The starting design is an antibody Fv that sits against a largely helical surface of its target, an ANR family transcriptional regulator from Enterobacterales.

Target: MAFINNDSPLYFRAARDAIRLEQAGKYFEAATAWLQAHRLARTRNNQIWSERRSDFCMKQLKREMYKGTSNEQST

Starting design: VH: EVQLVQSGAEVKKPGESLKISCKGSGYTSTYILVGWVRQMPGKGLEWMGIIFPGFSVTRYSPSFQGQVTISADKSITTAYLQWSSLKASDTAMYYCARNYNYIPYAYWGQGTLVTVSS VL: DIVMTQTPLSSPVTLGQPASISCRSSQSLSKEYRPILLSWLQQRPGQPPRLLIYDASKRFSGVPDRFSGSGAGTDFTLKISRVEAEDVGVYYCMQTTQLPYTFGGGTKVEIK

Every structure and binding effect here comes from computation, not measurement. Numbering runs sequentially along each chain; binder residues are marked VH or VL, and unmarked residues belong to the target.

CDR-H2 lies across a hydrophobic patch formed by F28, L35, M58 and L61, while VH Y31 and VH Y102 both reach L35 and E51. The light chain adds salt bridges, from VL R34 to D17 and from VL D55 to R39. Each design below modifies the working design, the best one so far.

## Design 1: Aspartate in CDR-L1

Q: VL S30 has no steady contact with the target. What does VL S30D do?

A: Predicted binding is essentially unchanged, and the substitution is not kept. VL Y33 gains a hydrogen bond to R20 and VL L99 meets E29, but the aspartate itself finds no partner, which may be why it matters little.

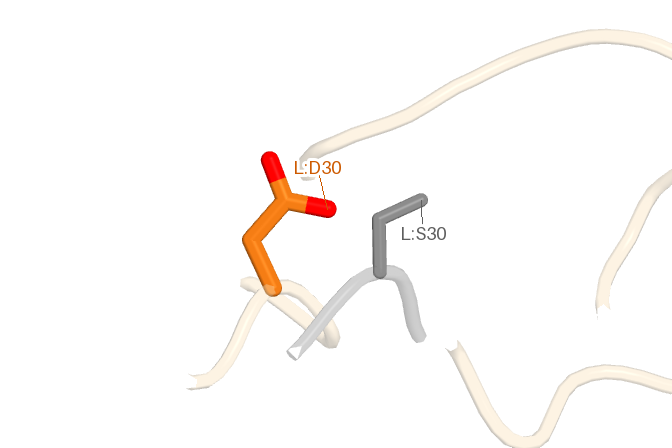
VL S30D, with the old side chain gray and the new one orange; target residues, blue in other close-ups, are too distant to draw. The close-ups each come from a single predicted structure, whose polar contacts are dashed; the text goes by what most predictions agree on, which may be fewer bonds.

## Design 2: Two heavy-chain aromatics

Q: VH Y31 touches L35 and E51, and VH F55 lies against D55, M58 and K59. How do VH Y31R and VH F55Y fare?

A: The pair is computed to be neutral, so the starting design stays. Both side chains retain their neighbors, and the arginine adds a salt bridge to the target's D55. The cost of pulling charges out of water may offset that gain.

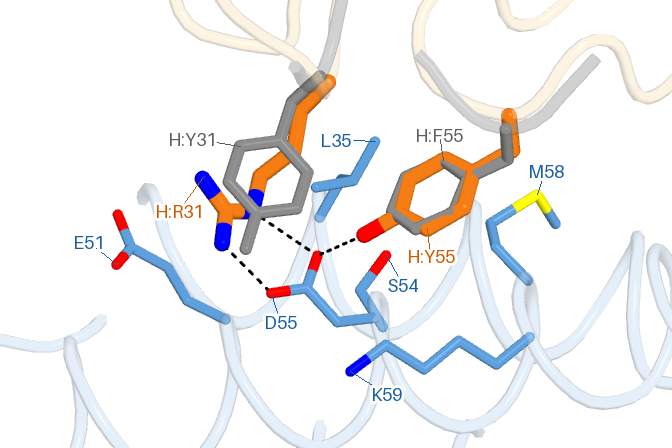
VH Y31R and VH F55Y beside target L35, E51, D55, M58 and K59.

## Design 3: Tyrosine and glycine

Q: VH Y102 contacts L35, H38 and R39, and hydrogen-bonds to E51 and, through backbone, to Q36. What if VH Y102G accompanies VH F55Y, at the ring beside D55, M58 and K59?

A: This is predicted to boost binding and becomes the working design. VH Y55 hydrogen-bonds to D55 and stays against M58. VH G102 keeps only the backbone bond to Q36, and VL K58 now sits near the like-charged R39. Glycine may let the loop settle more comfortably, though this design alone cannot separate the two substitutions.

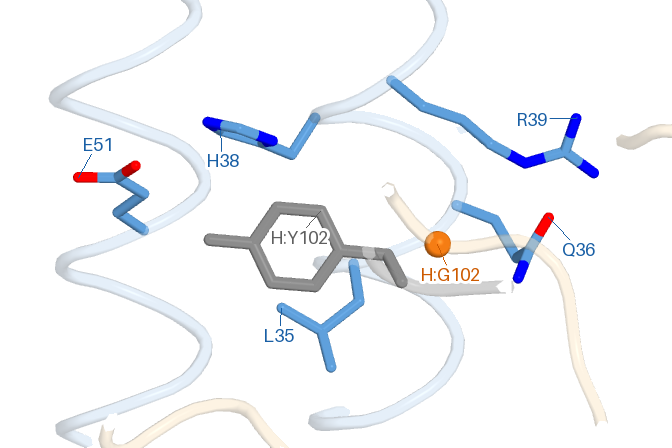
VH Y102G with target L35, Q36, H38, R39 and E51.

## Design 4: Across three loops

Q: VH Y55 engages D55 and M58, VH R59 touches F28, VH G102 bonds to Q36, and VL P35 rests on L40. What comes of VH Y55N, VH R59I, VH G102L and VL P35E?

A: The set is computed to be strongly unfavorable and is dropped. The complex cannot be modelled reliably, so the new contacts are unknown. Losing an aromatic ring could matter, as could replacing glycine and proline, which both shape loops.

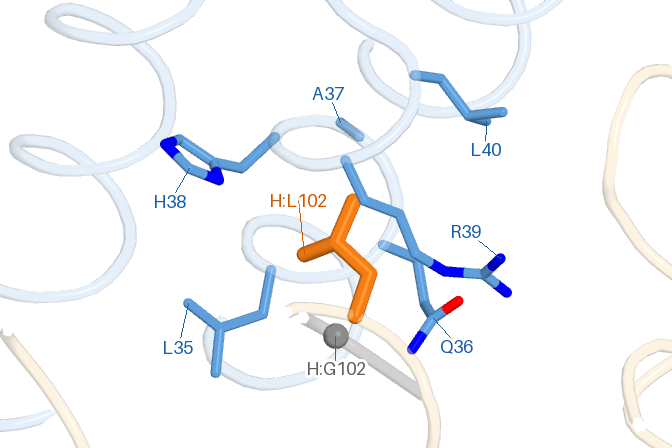
VH G102L laid onto the earlier design's pose, near target L35 through L40.

## Design 5: Three neighbors and a lysine

Q: VH Y55 meets D55 and M58, VH S56 grazes M65, VH V57 nestles among F28, M58 and L61, and VL Y33 contacts A14 and D17. What about VH Y55H, VH S56Y, VH V57W and VL Y33K?

A: They are predicted to diminish binding sharply and are discarded. No dependable pose emerges. Tryptophan may overfill the valine's space, but any of the four could contribute.

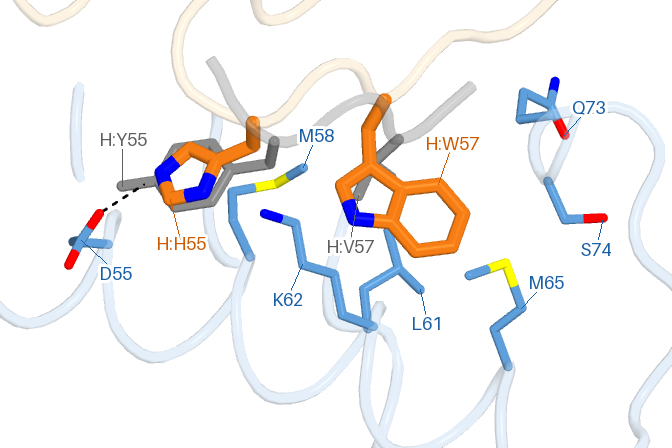
VH V57W and VH Y55H with target D55, M58, L61, K62 and M65.

## Design 6: Revisiting the heavy loops

Q: VH Y31 touches L35 and E51, VH G54 has no steady partner, VH Y55 bonds to D55, and VH G102 bonds to Q36. What happens with VH Y31R and VH G54Y plus the reversions VH Y55F and VH G102Y?

A: Computed binding holds level, and the working design stands. VH R31 forms salt bridges with E51 and D55, the restored rings recover their original contacts, and backbone bonds to K62 and R39 appear. VH Y54 finds no partner. The richer set of contacts does not explain the flat result.

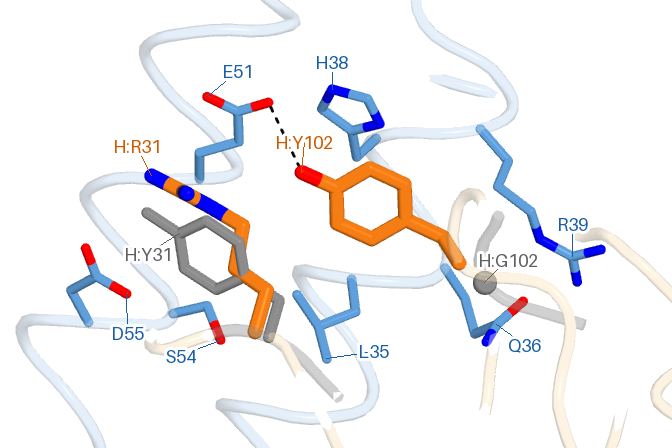
VH G102Y and VH Y31R near target L35, Q36, H38, R39, E51 and D55.

## Design 7: Methionines and aspartates

Q: VH V57 contacts F28, M58 and L61, and VH R59 also meets F28. VL E32 just reaches R13, and framework residue VL Y54 brushes R39. How do VH V57M, VH R59M, VL E32D and VL Y54D perform?

A: Together they are computed to be highly unfavorable, and none is kept. There is no trustworthy pose to inspect. Disturbing both side chains beside F28 is one possible cause.

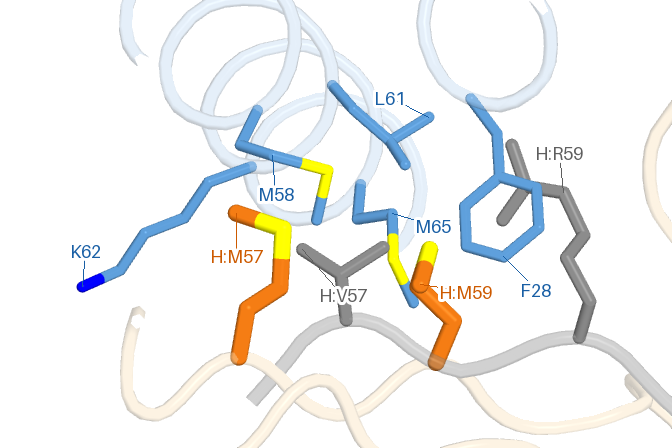
VH V57M and VH R59M with target F28, M58, L61, K62 and M65.

## Design 8: Close chemical relatives

Q: VH F52 lies against F28, T32, L35 and M58, and VH R59 against F28. VH I103 skims R39, while VL Y101 skims F28 and T32. What do VH F52Y, VH R59K, VH I103V and VL Y101F do?

A: They are predicted to diminish binding and are set aside. The pose is uncertain. A hydroxyl added at VH 52 might suit its greasy surroundings poorly, but no substitution is isolated here.

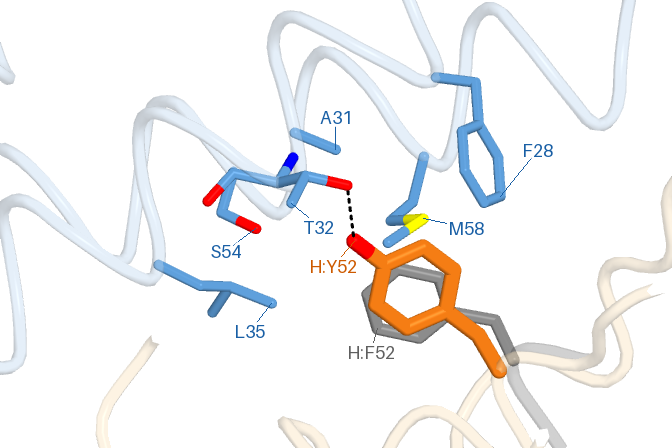
VH F52Y among target F28, A31, T32, L35 and M58.

## Design 9: A charge reversal and a ring

Q: VL R34 forms a salt bridge with D17, and VL L99 touches F28. What follows from VL R34D and VL L99F?

A: Predicted binding hardly moves, so neither is carried forward. VL D34 puts a negative charge beside D17, while VL F99 spans F28 and E29. Elsewhere, VH R59 gains a salt bridge to E29, VH F52 reaches A31 and VH V57 reaches M65. These gains may balance the repulsion, or the original bridge may contribute little.

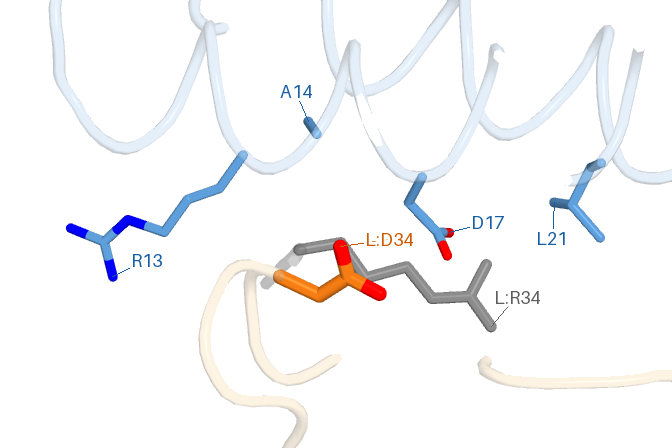
VL R34D with target R13, A14, D17 and L21.

## Design 10: Phenylalanine at VH 57

Q: VH V57 sits among F28, M58 and L61. What does VH V57F do alone?

A: It is predicted to diminish binding greatly, and valine stays. No reliable pose results, but this time the loss belongs to one substitution. Both residues are hydrophobic, so size or shape is the likely problem: the site appears to lack room for a ring.

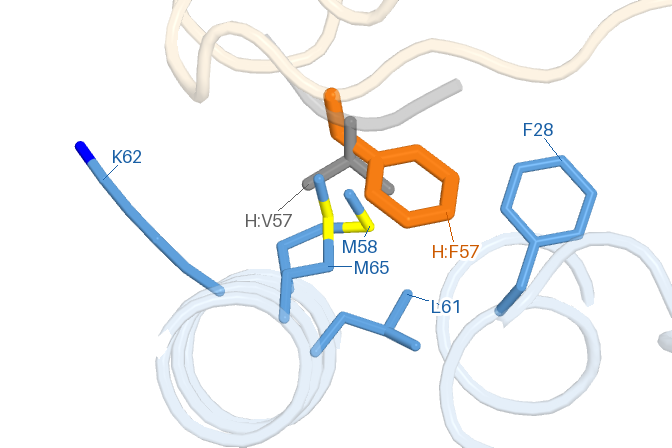
VH V57F beside target F28, M58, L61, K62 and M65.

## Design 11: Two neighbors of F28

Q: VH R59 leans on F28, and VL Y101 lightly touches F28 and T32. How does VH R59F with VL Y101A fare?

A: The pair is computed to be unfavorable and is not adopted. Its placement on the target is unclear. A ring added on one chain may be unable to replace a ring removed from the other.

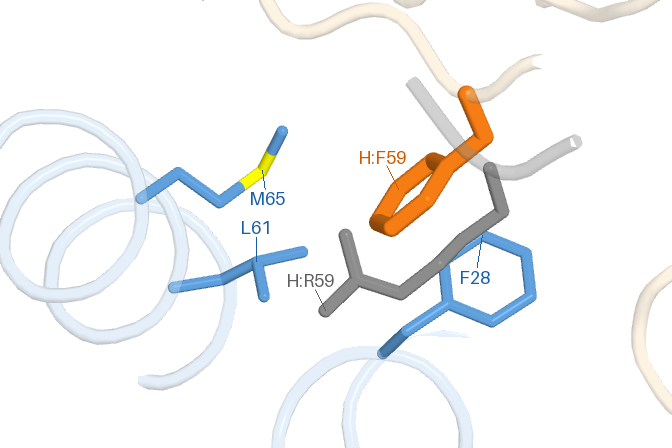
VH R59F with target F28, L61 and M65.

## Design 12: Histidine at VL 101

Q: VL Y101 makes glancing contact with F28 and T32. What is the effect of VL Y101H?

A: The substitution is computed to be unfavorable, so tyrosine remains. Histidine makes no steady target contact. So faint a lost contact hardly explains the result; the tyrosine may instead support neighboring loops where VH and VL meet.

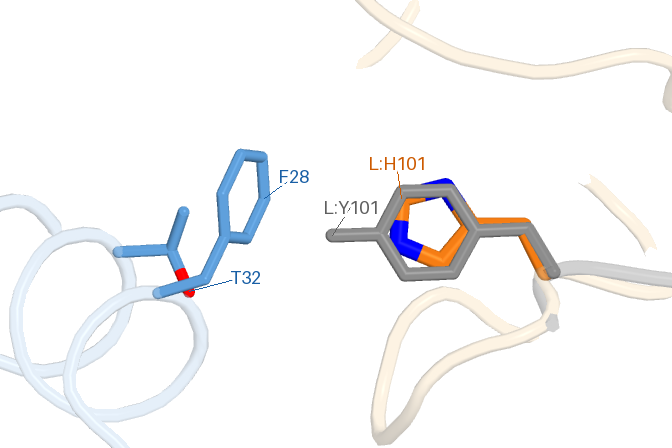
VL Y101H with target F28 and T32.

## Design 13: Arginine at VH 31

Q: VH Y31 rests against L35 and E51. What does VH Y31R do on its own?

A: It is predicted to boost binding and joins the working design. Arginine keeps both contacts and adds a salt bridge to E51, while VH V57 extends to K62 and M65. A long hydrocarbon stem with a positive tip plausibly suits a leucine beside a glutamate.

Designs 2 and 6 include this arginine without a net gain, but both have VH Y102, which may compete for E51. Indeed, this design differs from design 2 only by VH Y102G, suggesting that glycine helps in this setting.

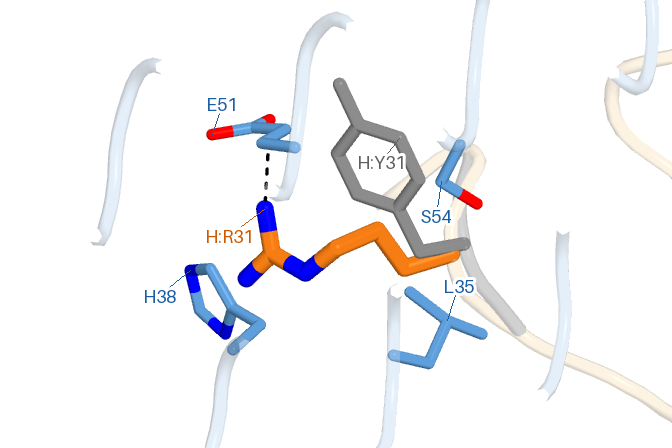
VH Y31R with target L35, H38, E51 and S54.

## Design 14: Two threonines

Q: VH V57 now contacts F28, M58, L61, K62 and M65, and VL L37 lies against Q36. What happens with VH V57T and VL L37T?

A: The pair is predicted to diminish binding and is left behind. VH T57 retains only M58 and L61, and VL T37 scarcely reaches Q36. The VH G102 bond to Q36 disappears, along with light-chain contacts to R13 and F28, although the heavy chain gains contacts at A31 and T32. Threonine may be too polar for the first site, too short for the second, or both.

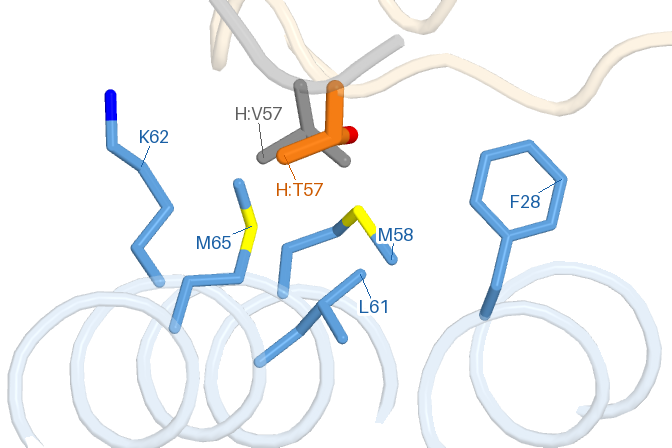
VH V57T with target F28, M58, L61, K62 and M65.

## Design 15: Serines and threonines

Q: VH S56 grazes M65, while VH T58, VL S30 and VL T96 have no steady target contact. What do VH S56G, VH T58A, VL S30D and VL T96S bring?

A: The combination is computed to be strongly favorable and becomes the working design. None of the new residues steadily touches the target. Instead, VH R31 gains H38, VH L33 gains T32 and VH F52 gains A31, while VH V57 loses L61 and VL Y33 loses R13.

Smaller residues flanking VH V57 may let CDR-H2 seat differently. Credit cannot go to any one substitution, however, and VL S30D alone is neutral in design 1.

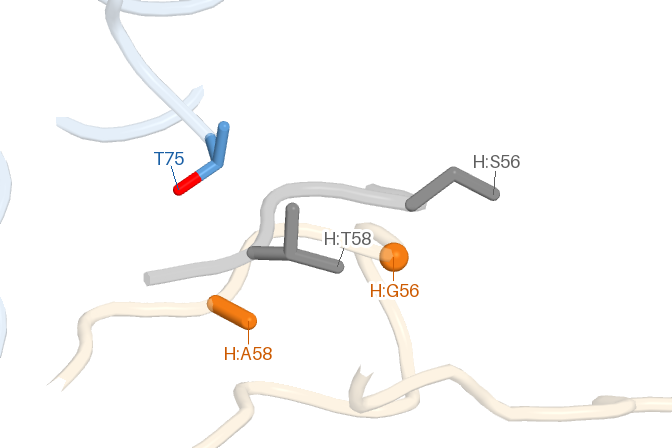
VH T58A and VH S56G with target T75.

## Design 16: Asparagine in CDR-L2

Q: VL K58 lies near R39, another positive charge. What does VL K58N change?

A: Computed binding is about the same, and lysine stays. Asparagine has no steady target contact, and VL Y33 picks up R16. The repulsion may be weak to begin with, perhaps because VL D55 already pairs with R39.

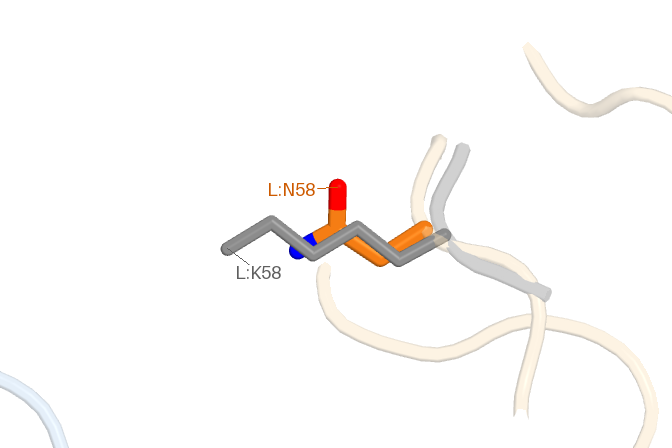
VL K58N, with no target residue near enough to draw.

## What the predictions favor

Design 15 is the best overall, with a confidently modelled interface and predicted binding far better than the start. It carries VH Y31R, VH F55Y, VH S56G, VH T58A, VH Y102G, VL S30D and VL T96S.

Final design: VH: EVQLVQSGAEVKKPGESLKISCKGSGYTSTRILVGWVRQMPGKGLEWMGIIFPGYGVARYSPSFQGQVTISADKSITTAYLQWSSLKASDTAMYYCARNYNGIPYAYWGQGTLVTVSS VL: DIVMTQTPLSSPVTLGQPASISCRSSQSLDKEYRPILLSWLQQRPGQPPRLLIYDASKRFSGVPDRFSGSGAGTDFTLKISRVEAEDVGVYYCMQSTQLPYTFGGGTKVEIK

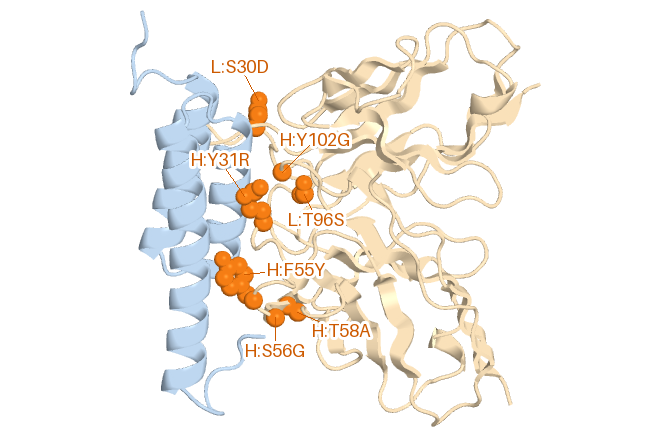
The final complex, with the target pale blue, the binder pale orange and side chains that differ from the start as orange spheres.

The predictions favor a closely fitted hydrophobic CDR-H2 over F28, L35 and M58, supplied by VH I50, aromatic VH F52 and compact VH V57. At its edge, VH Y55 offers a ring to M58 and a hydrogen bond to D55. Arginine at VH 31 pairs with E51 and is favored alongside glycine at VH 102, where backbone bonds hold Q36 and R39. On the light chain, nonpolar VL P35 and VL L37 meet L40 and Q36, and acidic VL D55 pairs with R39. Small residues at VH 56, VH 58 and VL 96 are favored as a group, together with VL D30.

The clearest things to avoid are phenylalanine at VH 57 and histidine at VL 101. Every design that replaces VH V57, VH R59 or VL Y101 is predicted to bind less well, although VH R59 is never changed alone. The predictions therefore favor preserving the side chains around F28, while allowing more freedom in the charges at VL 34 and VL 58.